# Fitting an antibody Fv to a TIGR03943 family protein

The target, a TIGR03943 family protein from Sporomusa malonica: MTDINFTEVMFEVNSFPNDYVGKEIEITGFVLKDSTMTPTHFALAQYVIVCCSADASPYGLVCKYTTDYPADTWLTIRGTIQLEMQQNKNTTVVNVTTAESVPKPARPYIYPSM

The starting antibody Fv: VH: QVQLQQSDAELVKPGASVKISCKASGYSFNDPGAHWAKQKPEQGLEWIGYIDAILLLAKYNEKFKGKATLTADKSSSTAYMQLNSLTSEDSAVYFCKRQNYFHWGQGTTLTVSS VL: DIQMTQSPASLSVSVGETVTITCRASENLKNALAWYQQKQGKSPQLLVYAASNLGDGVPSRFSGSGSGTQYSLKINSLQSEDFGSYYCQHSRRVPITFGGGTRLEIK

Co-folded model of the target and the binder:
Amino acid sequence: MTDINFTEVMFEVNSFPNDYVGKEIEITGFVLKDSTMTPTHFALAQYVIVCCSADASPYGLVCKYTTDYPADTWLTIRGTIQLEMQQNKNTTVVNVTTAESVPKPARPYIYPSM
Amino acid sequence: QVQLQQSDAELVKPGASVKISCKASGYSFNDPGAHWAKQKPEQGLEWIGYIDAILLLAKYNEKFKGKATLTADKSSSTAYMQLNSLTSEDSAVYFCKRQNYFHWGQGTTLTVSS
Amino acid sequence: DIQMTQSPASLSVSVGETVTITCRASENLKNALAWYQQKQGKSPQLLVYAASNLGDGVPSRFSGSGSGTQYSLKINSLQSEDFGSYYCQHSRRVPITFGGGTRLEIK
């Protein structure tokens, strides 16, 4: 997955999730967790740097899977996109079917072509 | 709980510009984008555009290109819409909605009067 | 652009009646359709998302149905608090468009 491909996929899935419900997706990123996530959920993300900014922002999708991975583990996952609705907030979630550990990339940051 | 707060009502003269804000609180992982819509009195809703707050990438309804400019400040979780070259046709209530949330903000009333 | 034709434009009915509002799209929406209620002077409030799923806190007398290009909102046993305007909205692709609205008045 290239830098352009990752951000394009994230933009489409996050902007128009209904078009992607039930579709399969394969994404690569690192595991990101916060204290509010349940044990079956984690984020799979990459850091995005938008023009001249010193700040990197994590961008990715929430994943649902039975296996728990340590934070900062790099995975390639494959699964099916679904929506979870809670208190009128929908969250795009990947229902993971396969996950495999991969090496951390030499360049673990995405610079979108903008 | 996500809370949306739009800036206060504006009364402005034709030809001026105005910048309306939409602040969200309660987000943690992906700072969501924002949709904007316009509603003239006693009329329906028109979608203006969407901005992704991570990529700082906007898509517009063609009708509003040149009229509206969408921006975002990730550090403050605030989305902005600037309206330029105001005329009486721009008098309306403007709503924001954050990307993963079905609730529209309270609205910002803009009155353009000569 | 996907054109959304909502009907009827207005409707005057009595409390206790059943109302059906329809929304027709020029293309298959693949259930990417929401229904909103808007009281005068207020922001739109979610009723139904993804064509048929009831929003949190929405009374069970509301229901959504349909697929493809034709969708409906049904209100069973209308209550006095249900008057106001109703809109369908697709989220299939850019530009997002709304139906023209239905003004529901209580006799």

Residues are numbered sequentially along each chain. Target F11 and Y59 form an aromatic patch under CDR-H2, target F16, N18 and D19 face CDR-L3, and the largely polar target stretch from M85 to N90 meets CDR-H3 and CDR-L2.

All structures and outcomes here are computed, and none has been checked by experiment. Each step mutates the incumbent, the best design so far, and is compared with it.

## The polar stretch

Q: What does lengthening a CDR-H3 amide with heavy-chain N100Q do?

A: Computed binding holds level, and the incumbent stays. Both residues rest against target K89 and form a backbone-to-backbone hydrogen bond with target N90, which needs no particular side chain.

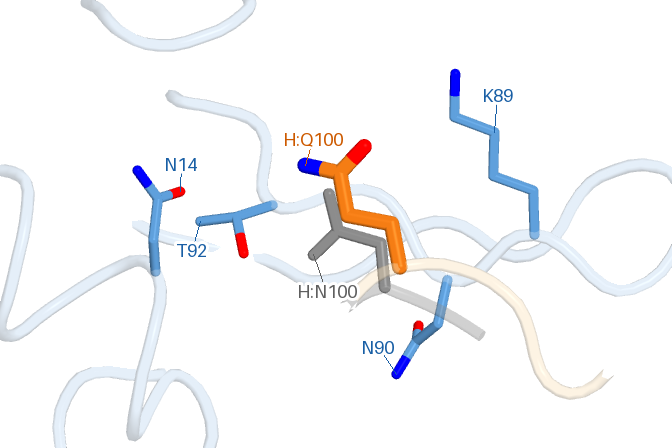
Heavy-chain N100Q, with the old side chain gray, the new one orange, and target N14, K89, N90 and T92 blue. Here and below, any dashes link polar atoms that lie close in one sampled model; a bond that most other predictions lack is treated as absent in the text.

Q: And lengthening a CDR-L2 acid, with light-chain D56E?

A: This is predicted to be harmless, but is not kept. Aspartate hydrogen-bonds to the backbone of target Q87 and, through its own backbone, to target N88. Glutamate only grazes this stretch, suggesting those bonds are dispensable.

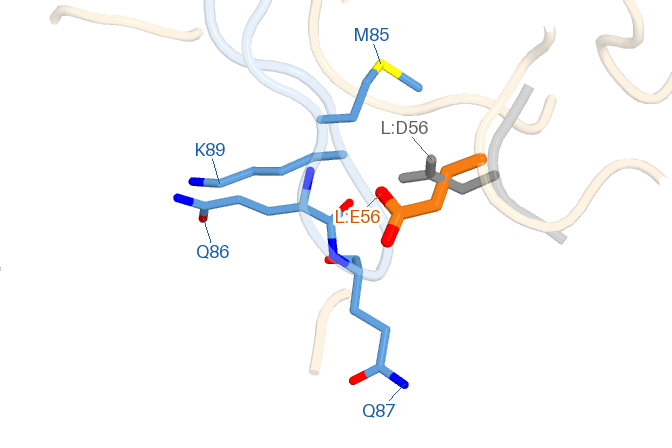
Light-chain D56E near target M85, Q86, Q87 and K89, with the old binder overlaid on the new pose.

## The aromatic patch

Q: How does heavy-chain I54M fare in CDR-H2?

A: Computed binding goes up, making this the incumbent. Isoleucine touches target Y59, while methionine touches both Y59 and S57, and neighbouring heavy-chain L55 gains target P112. A flexible, unbranched side chain may settle more easily here.

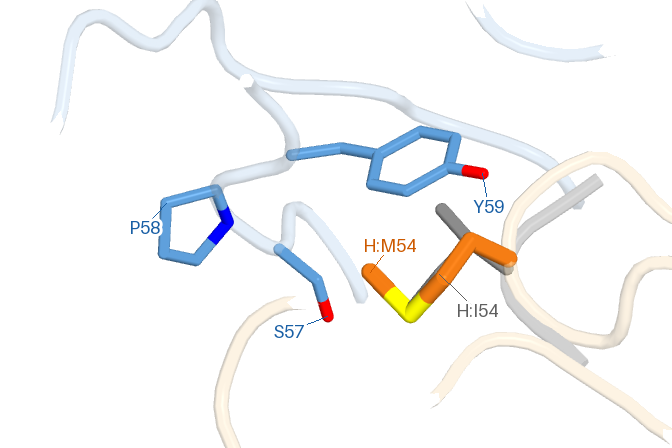
Heavy-chain I54M beside target S57, P58 and Y59.

## The light-chain loops

Q: What follows from light-chain P95R in CDR-L3?

A: The mutant is expected to be a weaker binder and is dropped. Neither residue keeps contact with the target, yet the pose shifts and heavy-chain Y50 loses target S15. Proline's rigid ring may be shaping the loop.

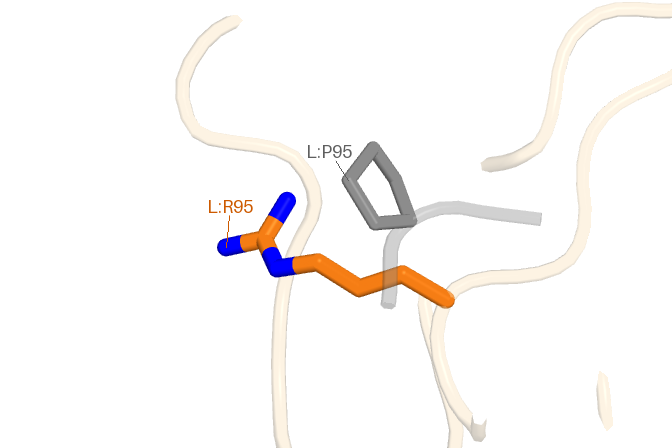
Light-chain P95R, with the old binder overlaid on the new pose and no target residue near enough to draw.

Q: Suppose the same loop takes an acid, through light-chain S91D?

A: The mutation is predicted to be tolerated, leaving the incumbent in place. Aspartate retains serine's hydrogen bonding to target N18 and adds a backbone bond to it, for no net benefit.

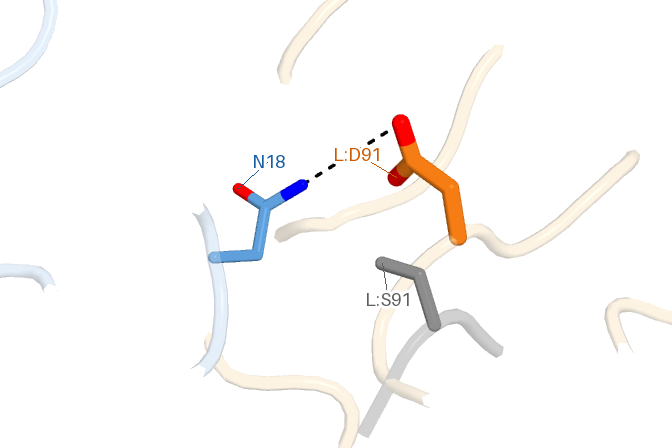
Light-chain S91D beside target N18.

Q: What about reversing a charge, with light-chain D56R?

A: It outperforms in silico and is carried forward. Like aspartate, arginine lies against target Q87 and bonds to its backbone, though the bonds to target N88 are absent in this model. The contacts do not explain the gain.

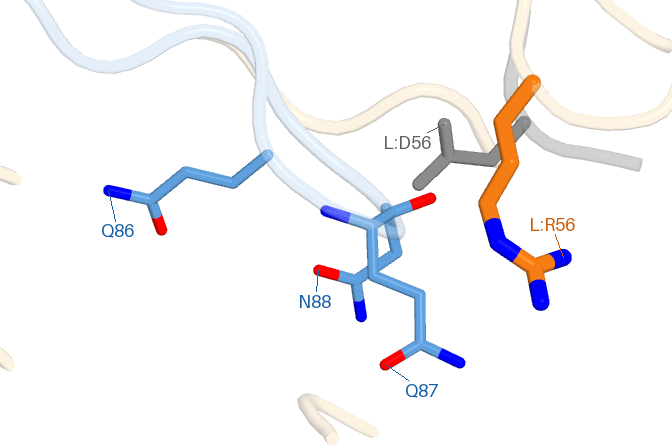
Light-chain D56R with target Q86, Q87 and N88.

## The edge of the aromatic patch

Q: With that arginine in place, what does the reversion heavy-chain M54I do?

A: Computed binding goes down, so methionine stays. In this comparison methionine touches only target Y59, whereas isoleucine also reaches target V48 and S57. Methionine is thus preferred in both backgrounds, and wider contact need not mean a better fit.

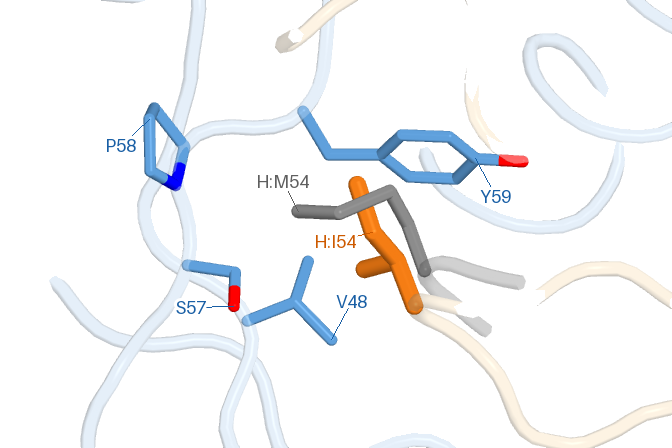
Heavy-chain M54I among target V48, S57, P58 and Y59.

## CDR-L3

Q: How does light-chain S91D behave in the present incumbent?

A: This time it is predicted to be harmful, and serine remains. Either residue hydrogen-bonds to target N18, so the local contacts offer no reason. A mutation's effect can evidently depend on its background.

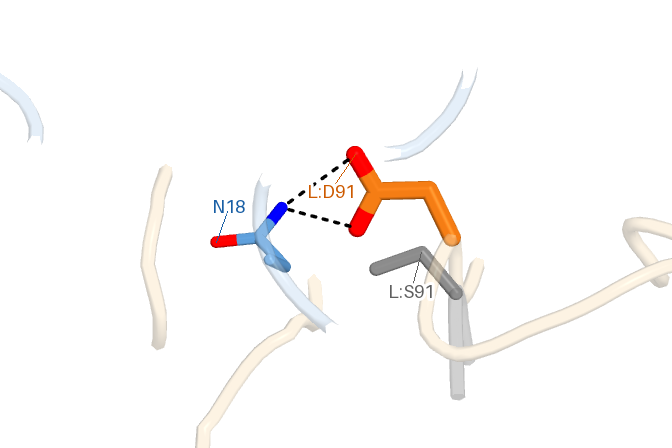
Light-chain S91D and target N18.

Q: What happens when light-chain V94G removes a side chain?

A: The result is expected to be a stronger binder and becomes the incumbent. Valine leans on target F16, which glycine hardly reaches. Meanwhile light-chain R92 gains contact with target D19, and light-chain A50 with target M85. Less bulk or a freer backbone may let the light chain seat better.

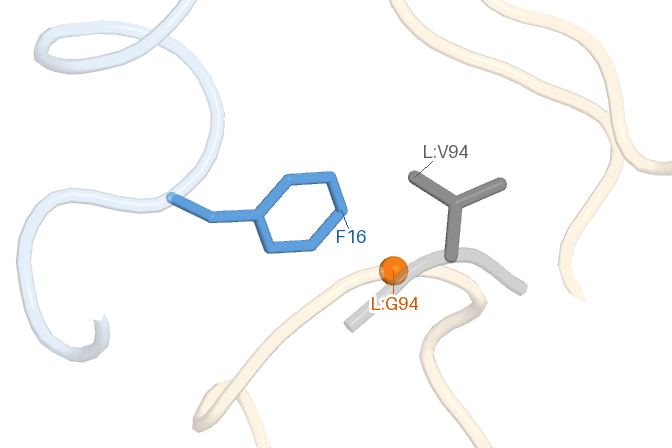
Light-chain V94G next to target F16.

## Between target F11 and Y59

Q: How does an acid-to-hydrophobe swap, heavy-chain D52V, turn out?

A: Computed binding goes down sharply, and valine is rejected. Aspartate contacts target F11 and Y59 and hydrogen-bonds to the tyrosine, while valine keeps only F11. Heavy-chain H35 and W47 also lose target F16. This aromatic patch appears to need a polar partner for its tyrosine.

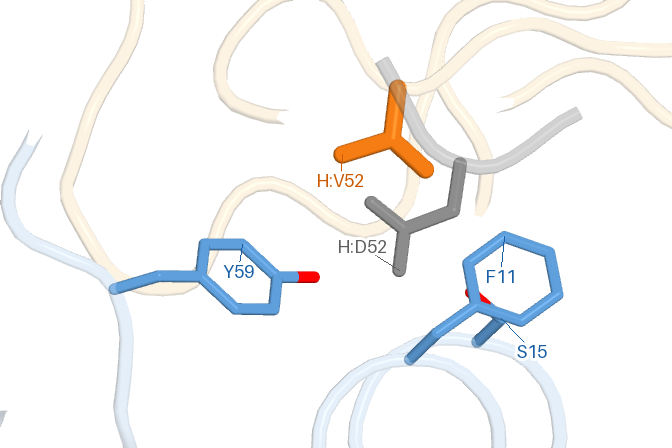
Heavy-chain D52V with target F11, S15 and Y59.

## Around target N88

Q: Does removing a framework hydroxyl with light-chain Y49F matter?

A: It is predicted to be harmless, though tyrosine is retained. Phenylalanine gives up the hydrogen bond to the backbone of target Q87, but its packing spreads from target N88 to M85 and Q87, perhaps compensating.

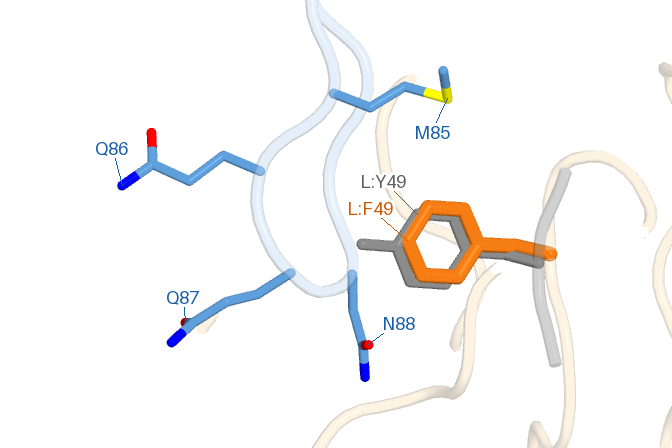
Light-chain Y49F facing target M85, Q86, Q87 and N88.

Q: What of trading a CDR-H3 ring for an acid, heavy-chain Y101D?

A: Computed binding scarcely moves, and the incumbent stands. Tyrosine lies along target K89. Aspartate merely brushes target N88 and K89 and forms no salt bridge, so the ring seems to contribute little.

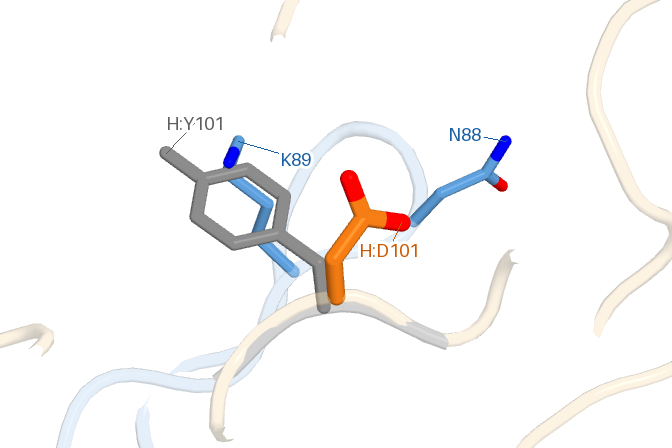
Heavy-chain Y101D near target N88 and K89.

## The face from target T7 to D19

Q: Where does heavy-chain H35I, in CDR-H1, lead?

A: It is predicted to be severely damaging and is discarded. Histidine sits against target F16, while isoleucine finds no lasting contact, and heavy-chain Q99 loses its packing against target N14. Histidine probably helps seat this part of the target.

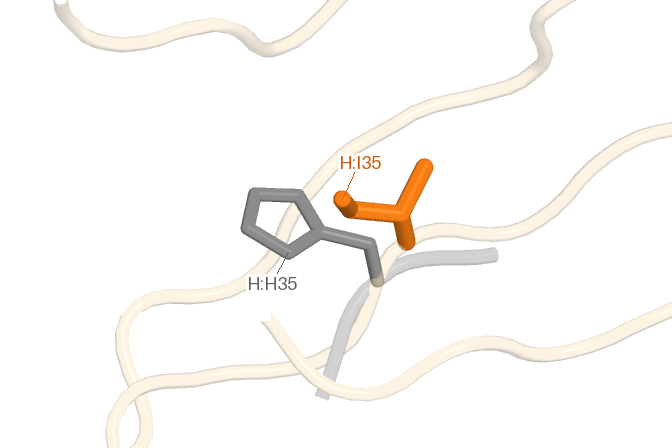
Heavy-chain H35I, with the old binder overlaid on the new pose and no target residue within drawing range.

Q: And a larger hydrophobe in CDR-H2, heavy-chain L55F?

A: It underperforms in silico by a wide margin, so leucine stays. Leucine nestles among target T7, F11, Y59 and P112. The phenylalanine mutant cannot be placed reliably on the target, so crowding of that pocket is only a plausible guess.

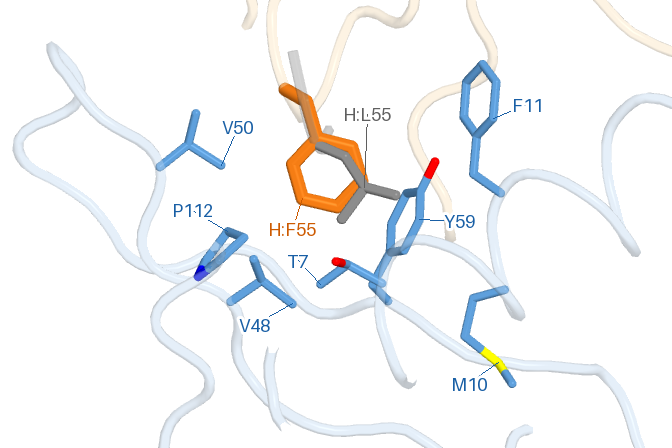
Heavy-chain L55F amid target residues including T7, F11, Y59 and P112.

Q: What does light-chain R93W bring to CDR-L3?

A: Computed binding goes down, and arginine is kept. Both residues touch target D19, and tryptophan adds a backbone hydrogen bond to it, but neighbouring light-chain R92 loses its packing there. Removing positive charge beside an acid may be the cost.

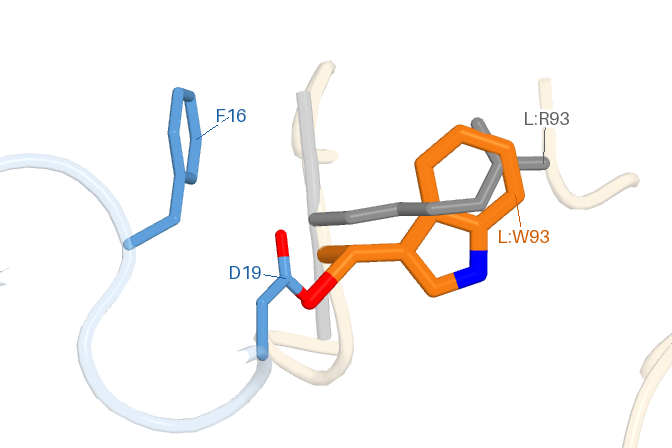
Light-chain R93W beside target F16 and D19.

## The heavy-chain rim

Q: How does a ring fare in CDR-H1, with heavy-chain N30Y?

A: It is predicted to be tolerated, without displacing the incumbent. Asparagine only skims the surface, whereas tyrosine hydrogen-bonds to target D34 and covers target M37 and V62. Losses elsewhere, including heavy-chain M54 against target S57, may offset this.

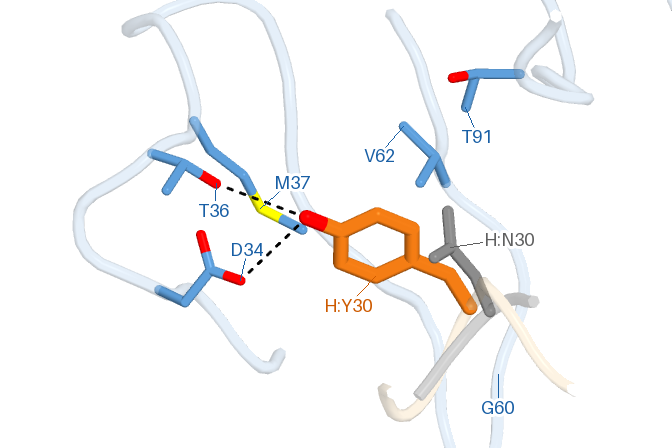
Heavy-chain N30Y with target residues including D34, M37 and V62.

Q: Does adding a hydroxyl in CDR-H3, heavy-chain F102Y, change anything?

A: Computed binding is about the same, and phenylalanine stays. Both rings contact target N88 and N90. Tyrosine gains a hydrogen bond to target N90 but leaves target K89, apparently an even trade.

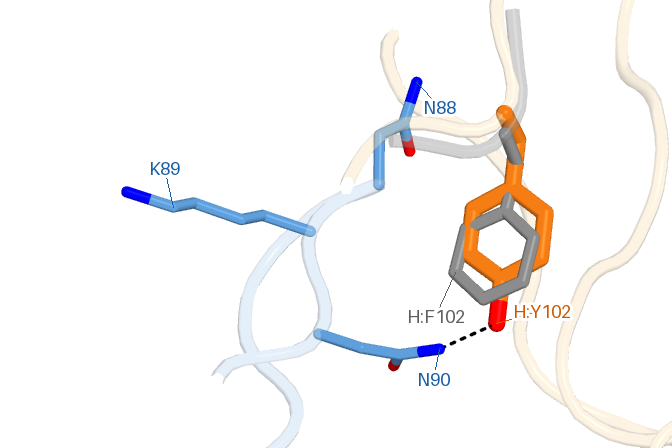
Heavy-chain F102Y against target N88, K89 and N90.

## The whole interface

The best design carries heavy-chain I54M + light-chain D56R + light-chain V94G. Its modelled interface is confident, and it is expected to be a much stronger binder than the start.

Its sequence: VH: QVQLQQSDAELVKPGASVKISCKASGYSFNDPGAHWAKQKPEQGLEWIGYIDAMLLLAKYNEKFKGKATLTADKSSSTAYMQLNSLTSEDSAVYFCKRQNYFHWGQGTTLTVSS VL: DIQMTQSPASLSVSVGETVTITCRASENLKNALAWYQQKQGKSPQLLVYAASNLGRGVPSRFSGSGSGTQYSLKINSLQSEDFGSYYCQHSRRGPITFGGGTRLEIK

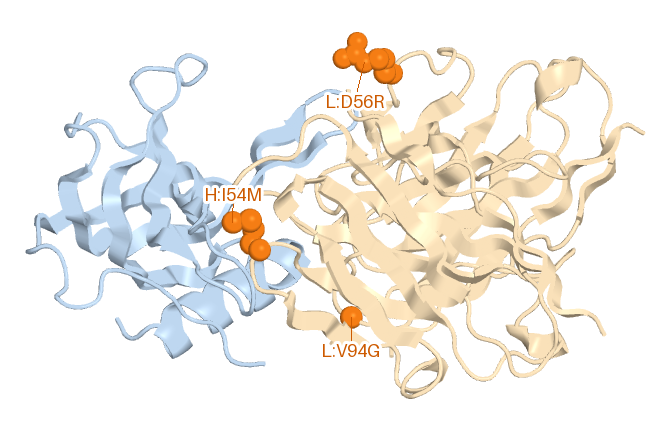
The final complex, with the target pale blue, the binder pale orange and side chains that differ from the start as orange spheres.

At target F11 and Y59, the predictions favor a hydrogen-bonding aspartate at heavy-chain 52, a flexible methionine at 54 and a leucine at 55. Against target F16 they favor histidine at heavy-chain 35, with glycine nearby at light-chain 94 and proline at 95. By target N18 and D19, they prefer a small neutral serine at light-chain 91 and a positive arginine at 93.

The target's polar stretch is more forgiving. Arginine does better than either acid at light-chain 56, while heavy-chain 100 to 102 and light-chain 49 accept the alternatives tried.

The predictions argue most strongly against valine at heavy-chain 52, isoleucine at heavy-chain 35 and a bulky phenylalanine at heavy-chain 55. Extra hydrophobicity or bulk is no sure gain on this surface, where shape and polar pairing appear to matter more.